Client: My target is a DUF1488 domain-containing protein: MEALDFEPRVLANRRGVAFALAHANSTVQCVITLTTLQTHFWLDPQASDTQVLKTFRDGYGRIRAIAERKMLAHPAAKLELTPDDFARP

The starting nanobody is: EVQLVESGGGLVQPGGSLTLSCAASGFTISGYLIAWYRQAPGKKRELVAGINTMDNTMYMDSVKGRFTISRDNAKNSVYLQMNSLRAEDTAVYYCAAIFLLVYSPSSYADYWGQGTLVTVSS

Predicted complex (target, then binder):
Amino acid sequence: MEALDFEPRVLANRRGVAFALAHANSTVQCVITLTTLQTHFWLDPQASDTQVLKTFRDGYGRIRAIAERKMLAHPAAKLELTPDDFARP
Amino acid sequence: EVQLVESGGGLVQPGGSLTLSCAASGFTISGYLIAWYRQAPGKKRELVAGINTMDNTMYMDSVKGRFTISRDNAKNSVYLQMNSLRAEDTAVYYCAAIFLLVYSPSSYADYWGQGTLVTVSS
């Protein structure tokens, strides 16, 4: 999956990356926390916004799959992805 | 066929050095998070060092300053330089790859090597 449904952006407070998940006929507003990118994608704590977005984009296939699974289990208009969502069994 | 093959393990004295190699075949490592894990007898497998697609590295605290992970995409290989080895570093070391483009729900990583034994003993 190369193309994103919507343009991701680093939140102003740098808590995470905001993106959108198209689901059925609606859009789910999603955030993946910076801590998640650091913990599971080894993002540098001193990373620039450009590096944060590259890490997100490189991992988008995995991020999207986990976001879709979480949204199906707990339908909501907003979704937050945290390190526990990427934890291994 | 997809494989990760570790090599370079062996018996070494405390304070000694070893270089572990991980050669990938059947896929290219450039799209993966690559990690070294280790497992001592009776203990949980633990993450030792990792390198992402941008060459950012992570190390467990007990190996910082002693171990260096590196990646050579042209040789499709990852290395772990281990210096100042201690008895506590004795373990089977595994190379692992996490595929970032497609989610696999079944494991810690999508591909694992067979492991290479490192023994640090007098």
């Amino acid at each position: 999956m190369e193309a994103l449904d919507f343009e991701p952006r680093v939140l102003a407070n740098r808590r995470g990356v905001a993106f959108a998940l198209a689901h059925a006929n609606s859009t789910v507003q999603c955030v993946i926390t910076l801590t998640t990118l650091q913990t599971h994608f080894w993002l540098d704590p001193q990373a620039s916004d450009t590096q944060v977005l590259k890490t997100f984009r490189d991992g988008y296939g995995r991020i999207r799959a986990i976001a879709e699974r979480k949204m199906l289990a707990h339908p909501a208009a907003k979704l937050e992805l945290t390190p526990d969502d990427f934890a291994r069994p | 066929e997809v494989q990760l093959v570790e090599s370079g393990g062996g018996l070494v004295q405390p304070g000694g050095s070893l270089t572990l190699s991980c050669a990938a075949s059947g896929f290219t490592i450039s799209g993966y998070l690559i990690a070294w894990y280790r497992q001592a007898p009776g203990k949980k497998r633990e993450l030792v060092a990792g390198i992402n697609t941008m060459d950012n590295t992570m190390y467990m605290d007990s190996v910082k300053g002693r171990f260096t992970i590196s990646r050579d995409n042209a040789k499709n290989s990852v290395y772990l330089q281990m210096n100042s080895l201690r008895a506590e570093d004795t373990a089977v070391y595994y190379c692992a790859a996490i595929f970032l483009l497609v989610y696999s729900p079944s494991s810690y990583a999508d591909y694992w090597g067979q492991g290479t034994l490192v023994t640090v003993s007098s």

How does it sit?

Consultant: All structures and binding outcomes here are computer predictions, not measurements. Numbering is sequential along each chain. Nanobody Leu33, Ala35, Asn52 and Met58 gather around target Trp42, with Asn52 hydrogen-bonding to the backbone of target Phe41 and Trp42. Nanobody Thr53 bonds to target Asp58, while Leu100 in CDR3 rests against target Phe41, Asp58 and Gly59.

Client: As a first step, should isoleucine 98 to glutamine be considered a gain-of-binding mutation?

Consultant: No, it is predicted to lose binding. This CDR3 isoleucine only grazes target Arg62, and glutamine leaves no reliable pose. So faint a contact doesn't explain the loss.

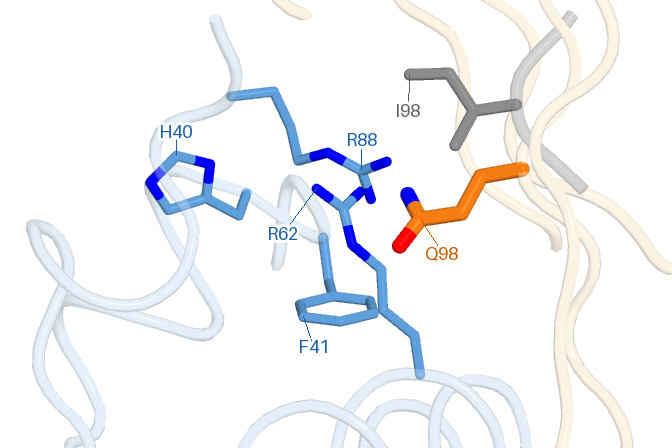
Isoleucine 98 (gray) to glutamine (orange), with target His40, Phe41, Arg62 and Arg88 in blue. These views use one predicted model apiece and draw its polar contacts as dashes; the text counts only contacts that most of the models share.

Client: What's the verdict on asparagine 56 to phenylalanine?

Consultant: Unfavourable, with weaker predicted binding. This CDR2 asparagine lightly touches target Trp42 and Asp44. The variant can't be placed confidently, leaving the cause unclear.

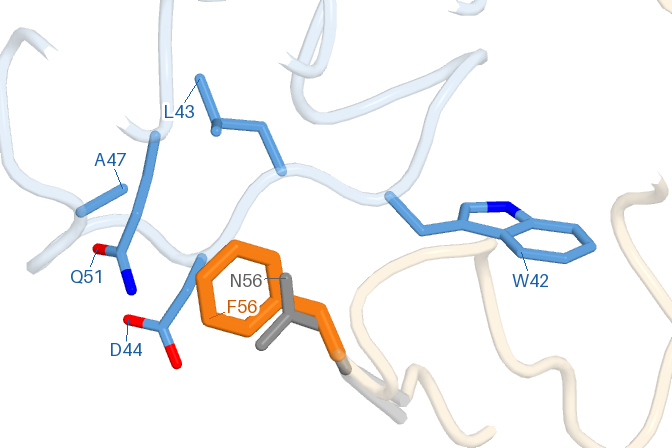
Asparagine 56 to phenylalanine, near target Trp42, Leu43 and Asp44.

Client: Should asparagine 52 to isoleucine be avoided?

Consultant: Yes, modelled binding drops sharply, and no dependable pose emerges. An isoleucine side chain cannot make asparagine's hydrogen bonds to the backbone of target Phe41 and Trp42, so CDR2 probably loses an anchor.

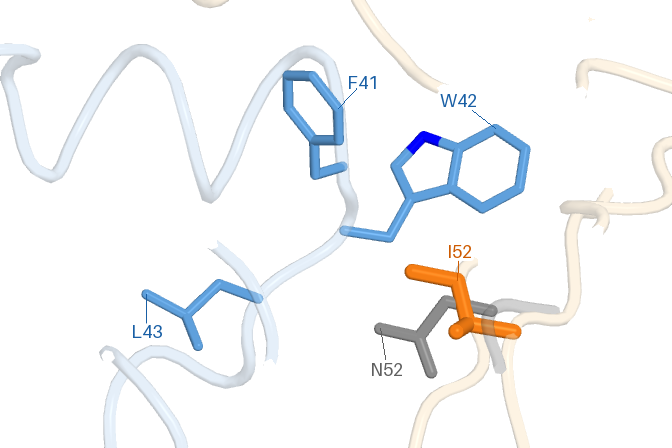
Asparagine 52 to isoleucine, overlaid on the earlier pose beside target Phe41, Trp42 and Leu43.

Client: Does leucine 101 to arginine favour or disfavour binding?

Consultant: It favours predicted binding and becomes the baseline. The pose shifts: leucine brushes target Gly61, whereas arginine brushes target Met1 and Glu2. Nanobody Ala35 and Leu100 lose their packing against target Trp42 and Phe41, respectively. These contacts don't account for the gain.

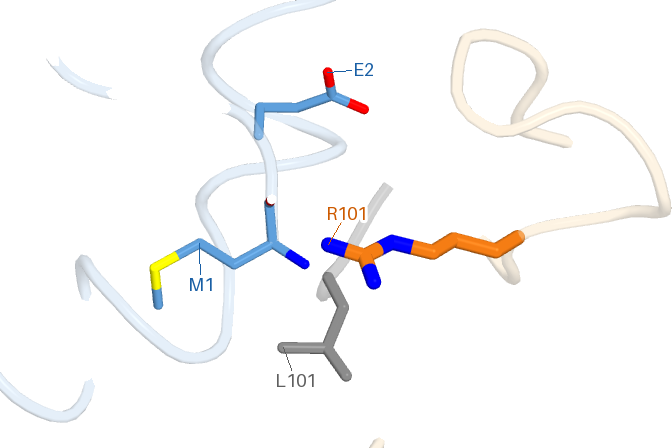
Leucine 101 to arginine near target Met1 and Glu2, with the old binder overlaid on the new pose.

Client: Do isoleucine 34 to methionine, phenylalanine 99 to serine and valine 102 to arginine together make a gain-of-binding variant?

Consultant: Yes, the computed gain is large, and all three join the baseline. Position 34 still only skims target Trp42. Ser99 gives up phenylalanine's packing against target Arg62 and Ala65, while Arg102 just reaches target Gly61 and Arg62, where valine has no steady contact.

The pose moves again, seating nanobody Leu100 against target Phe41, Asp58 and Gly59, though nanobody Asp110 loses a salt bridge to target Arg88. CDR3 may fit better overall, but no single mutation can take the credit.

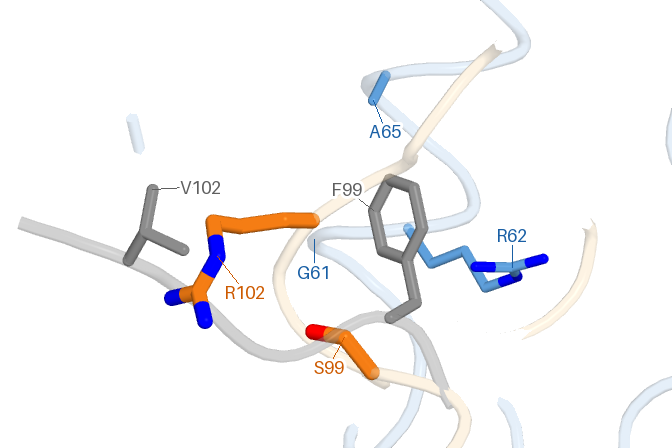
Phenylalanine 99 to serine and valine 102 to arginine, with target Gly61, Arg62 and Ala65.

Client: What's the verdict on methionine 58 to lysine?

Consultant: Unfavourable: binding is expected to weaken. Both side chains lie against target Trp42, but nanobody Tyr108 loses a hydrogen bond to target His40. Uncharged methionine probably suits the tryptophan's surroundings better.

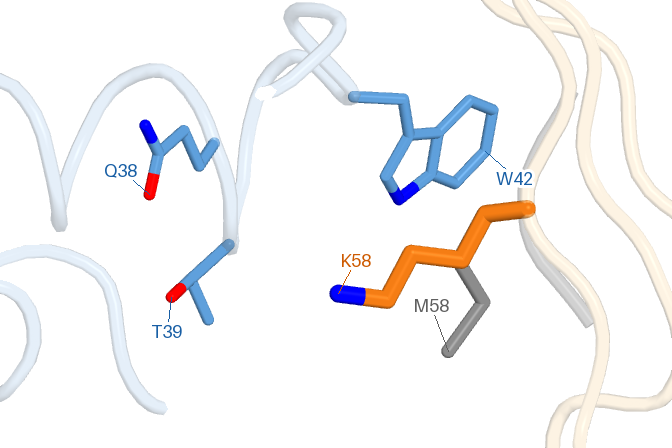
Methionine 58 to lysine, beside target Gln38, Thr39 and Trp42.

Client: Should threonine 53 to asparagine be avoided?

Consultant: No, it boosts predicted binding and enters the baseline. Either residue hydrogen-bonds to target Asp58. Farther away, nanobody Tyr103 trades a hydrogen bond to target Arg69 for packing against target Phe86 and a bond to the Ala87 backbone, so the benefit may be indirect.

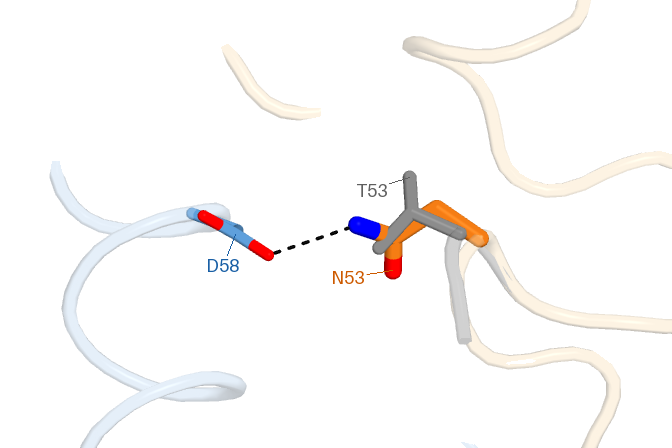
Threonine 53 to asparagine, with target Asp58.

Client: Comment on whether proline 105 to glutamine favours or disfavours binding.

Consultant: It does neither in the predictions, so proline stays. Both residues lean on target Arg69, and nanobody Tyr103 loses its packing there without evident cost.

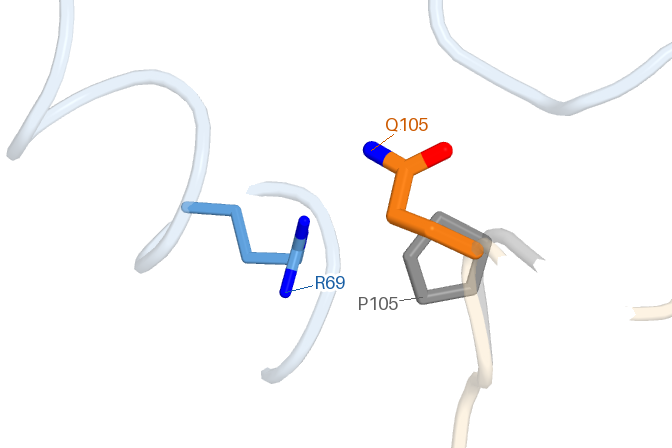
Proline 105 to glutamine, with target Arg69.

Client: Is combining leucine 33 to glycine, glycine 50 to glutamine and arginine 101 to serine a gain-of-binding step?

Consultant: No, modelled binding falls steeply, with no trustworthy pose. In the baseline, Leu33 packs against target Trp42, Gly50 grazes it, and Arg101 brushes target Gly61 and Arg62. Removing one side chain beside the tryptophan and adding another could spoil the fit, but the effects can't be separated.

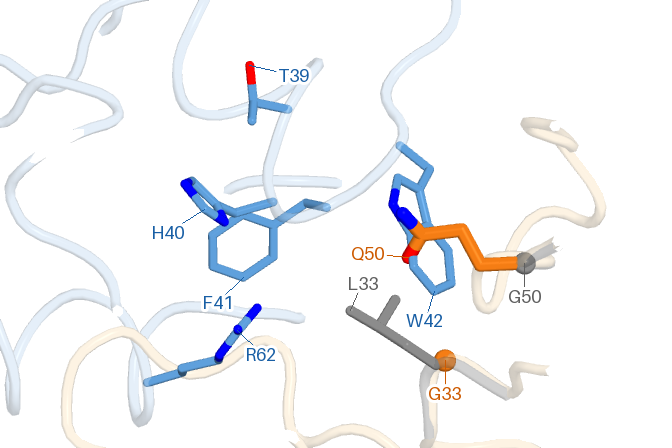
Leucine 33 to glycine and glycine 50 to glutamine, overlaid on the earlier pose near target Phe41 and Trp42.

Client: What's the verdict on arginine 102 to serine?

Consultant: Neutral. Predicted binding is unchanged, and the baseline keeps arginine. Its light touch on target Gly61 and Arg62 gives way to a hydrogen bond from serine's backbone to Arg62, suggesting the long, charged side chain is dispensable.

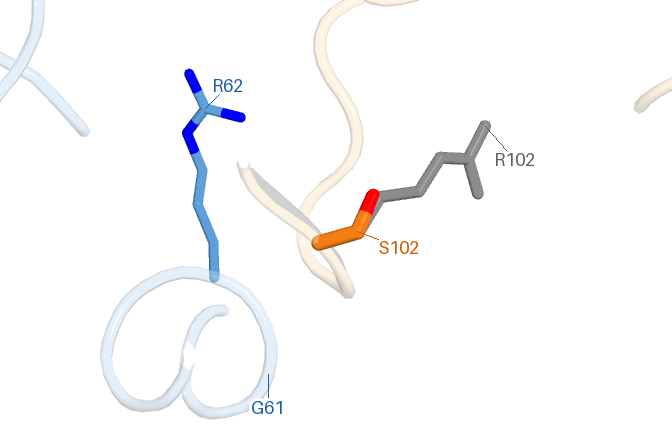
Arginine 102 to serine, beside target Gly61 and Arg62.

Client: Should I avoid combining leucine 33 to glutamine, tyrosine 103 to lysine and tyrosine 108 to leucine?

Consultant: Yes, computed binding drops heavily. Gln33 keeps contact with target Trp42 and adds hydrogen bonds to target Arg62 and the His40 backbone. However, Lys103 loses tyrosine's contacts with target Arg62, Phe86 and Ala87, and puts positive charge near target Arg69. Leu108 has no steady contact, whereas tyrosine bonds to target His40 and Arg62. Repulsion and lost aromatic packing are plausible causes, though neither is isolated.

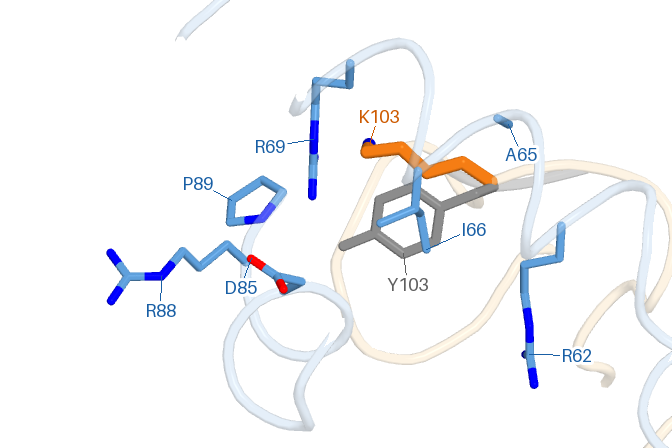
Tyrosine 103 to lysine, among target Arg62, Ile66, Arg69 and Pro89.

Client: Does isoleucine 98 to tyrosine favour or disfavour binding?

Consultant: It strongly disfavours predicted binding. In this baseline, isoleucine sits against target Trp42, while tyrosine merely grazes target Arg62. Nanobody Tyr103 also loses target Phe86 and Ala87, and framework Tyr37 loses target Pro89. Since glutamine also fares poorly, this position seems to prefer a compact hydrophobic side chain.

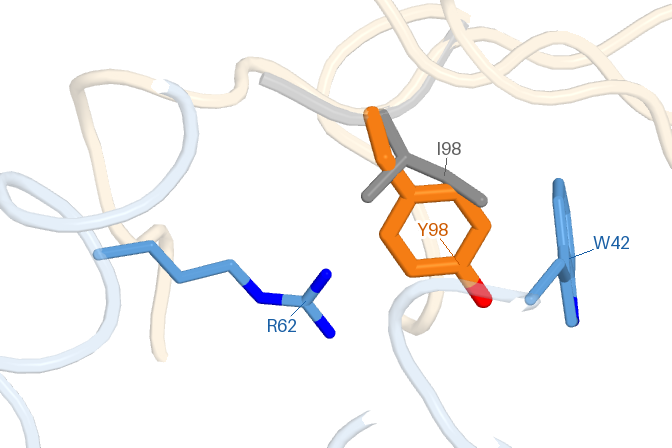
Isoleucine 98 to tyrosine, with target Trp42 and Arg62.

Client: Should tyrosine 108 to glycine be considered a gain-of-binding mutation?

Consultant: No, it is expected to lose binding. Tyrosine hydrogen-bonds to target His40 and Arg62 and lies against target His40, Ala87, Arg88 and Pro89. Glycine keeps only a faint touch on Pro89, presumably because it has no side chain to bridge those patches.

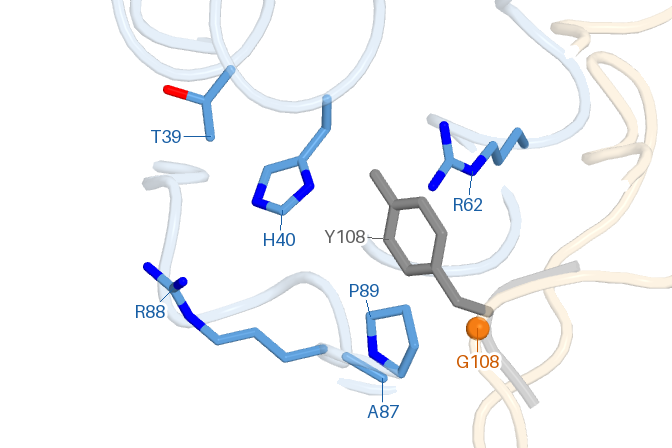
Tyrosine 108 to glycine, among target His40, Arg62, Arg88 and Pro89.

Client: What's the verdict on glycine 50 to tyrosine, asparagine 52 to lysine and arginine 101 to glutamine together?

Consultant: Very unfavourable, with far weaker modelled binding and no credible pose. Gly50 and Arg101 have only marginal target contacts, whereas Asn52 bonds to the backbone of target Phe41 and Trp42. Losing those bonds would fit the isoleucine result at 52, although crowding at 50 or the change at 101 may contribute.

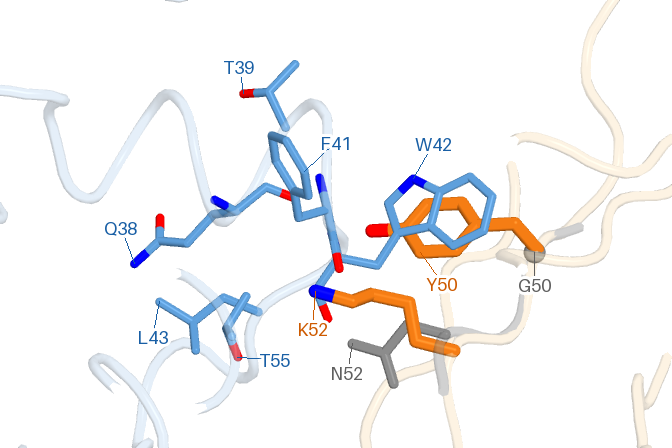
Asparagine 52 to lysine and glycine 50 to tyrosine, overlaid on the earlier pose near target Phe41 and Trp42.

Client: Should leucine 33 to asparagine be avoided?

Consultant: Yes, predicted binding drops greatly. Asparagine still meets target Trp42, while nanobody Met54 loses contact with target Gln51. The contacts change little for such a loss, but a polar amide probably covers the ring less well than leucine. The combinations carrying glycine or glutamine here are consistent with that.

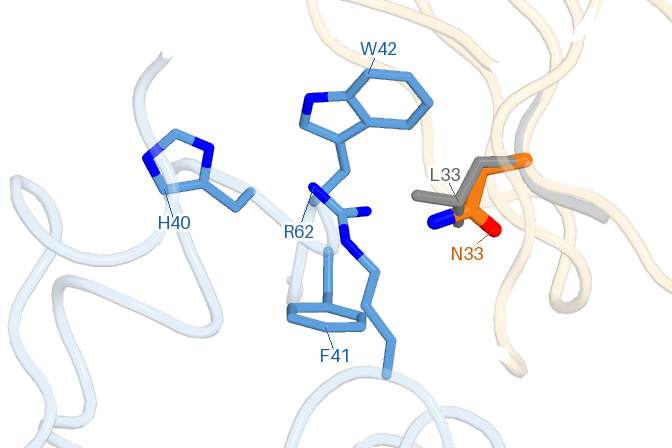
Leucine 33 to asparagine, beside target His40, Phe41 and Trp42.

Client: Comment on whether tyrosine 108 to isoleucine favours or disfavours binding.

Consultant: It disfavours computed binding. Isoleucine keeps only the packing against target Arg88, without tyrosine's hydrogen bonds. Nanobody Tyr37, Ile98 and Tyr103 also lose packing against target Pro89, Trp42 and Phe86, respectively. Hydrophobic bulk alone appears insufficient.

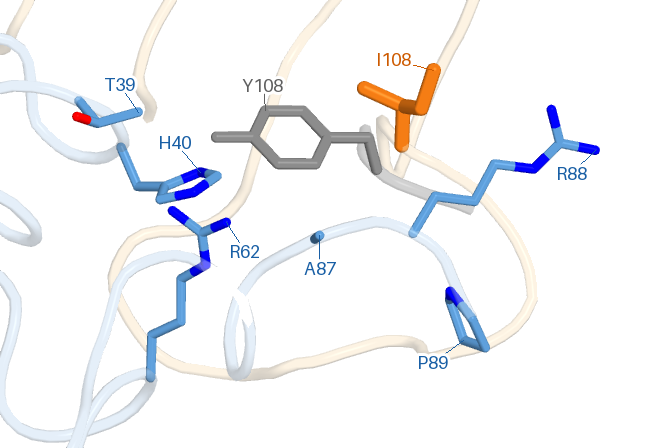
Tyrosine 108 to isoleucine, among target His40, Arg62, Arg88 and Pro89.

Client: On the current baseline, is asparagine 56 to phenylalanine a gain-of-binding mutation?

Consultant: No, it is predicted to be neutral, so asparagine stays. Phenylalanine replaces light contact with target Trp42 and Asp44 by packing against target Leu43, Asp44 and Gln51, without benefit. The same mutation harms the starting design, so its effect seems to depend on the surrounding sequence.

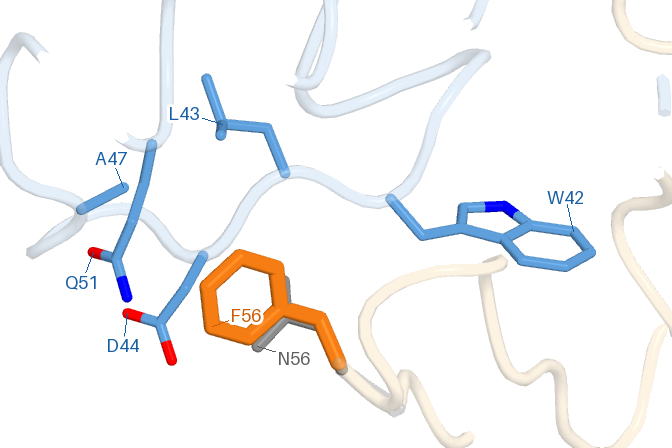
Asparagine 56 to phenylalanine, with target Leu43, Asp44 and Gln51.

Client: Which design comes out best overall?

Consultant: The best is this baseline: EVQLVESGGGLVQPGGSLTLSCAASGFTISGYLMAWYRQAPGKKRELVAGINNMDNTMYMDSVKGRFTISRDNAKNSVYLQMNSLRAEDTAVYYCAAISLRRYSPSSYADYWGQGTLVTVSS

It carries Met34, Asn53, Ser99, Arg101 and Arg102, with a confidently modelled interface and far better predicted binding than the start.

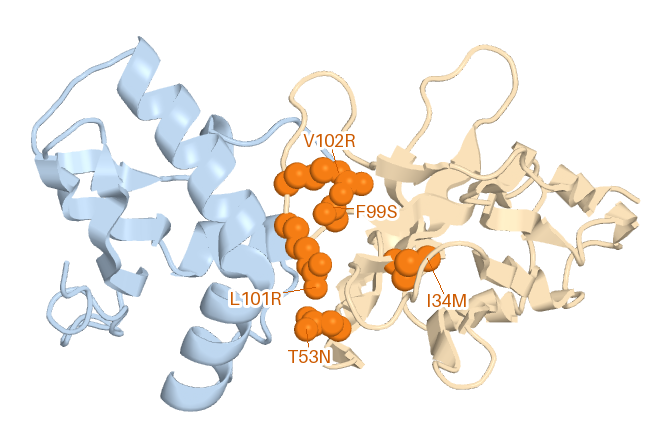
The whole complex, with the target pale blue, the binder pale orange and side chains that differ from the start as orange spheres.

Client: What does this target want from a binder?

Consultant: The predictions favour nonpolar side chains around target Trp42, supplied by binder Leu33, Ile98 and Met58, with Asn52 bonding to the target backbone there. They also favour binder Asn53 bonding to target Asp58, with the binder's Leu100 packed nearby. In CDR3, they favour tyrosines that both pack and hydrogen-bond: Tyr103 against target Arg62, Ile66, Arg69, Phe86 and Ala87, and Tyr108 linking target His40 and Arg62 to the target's C-terminal residues.

Binder positions 102 and 105 look more tolerant. The predictions argue against polar replacements in the cluster around target Trp42, a bulky ring at binder position 98, and replacing the binder's Asn52 or Tyr108. Less certainly, they discourage bulk at binder position 50 and positive charge at 103.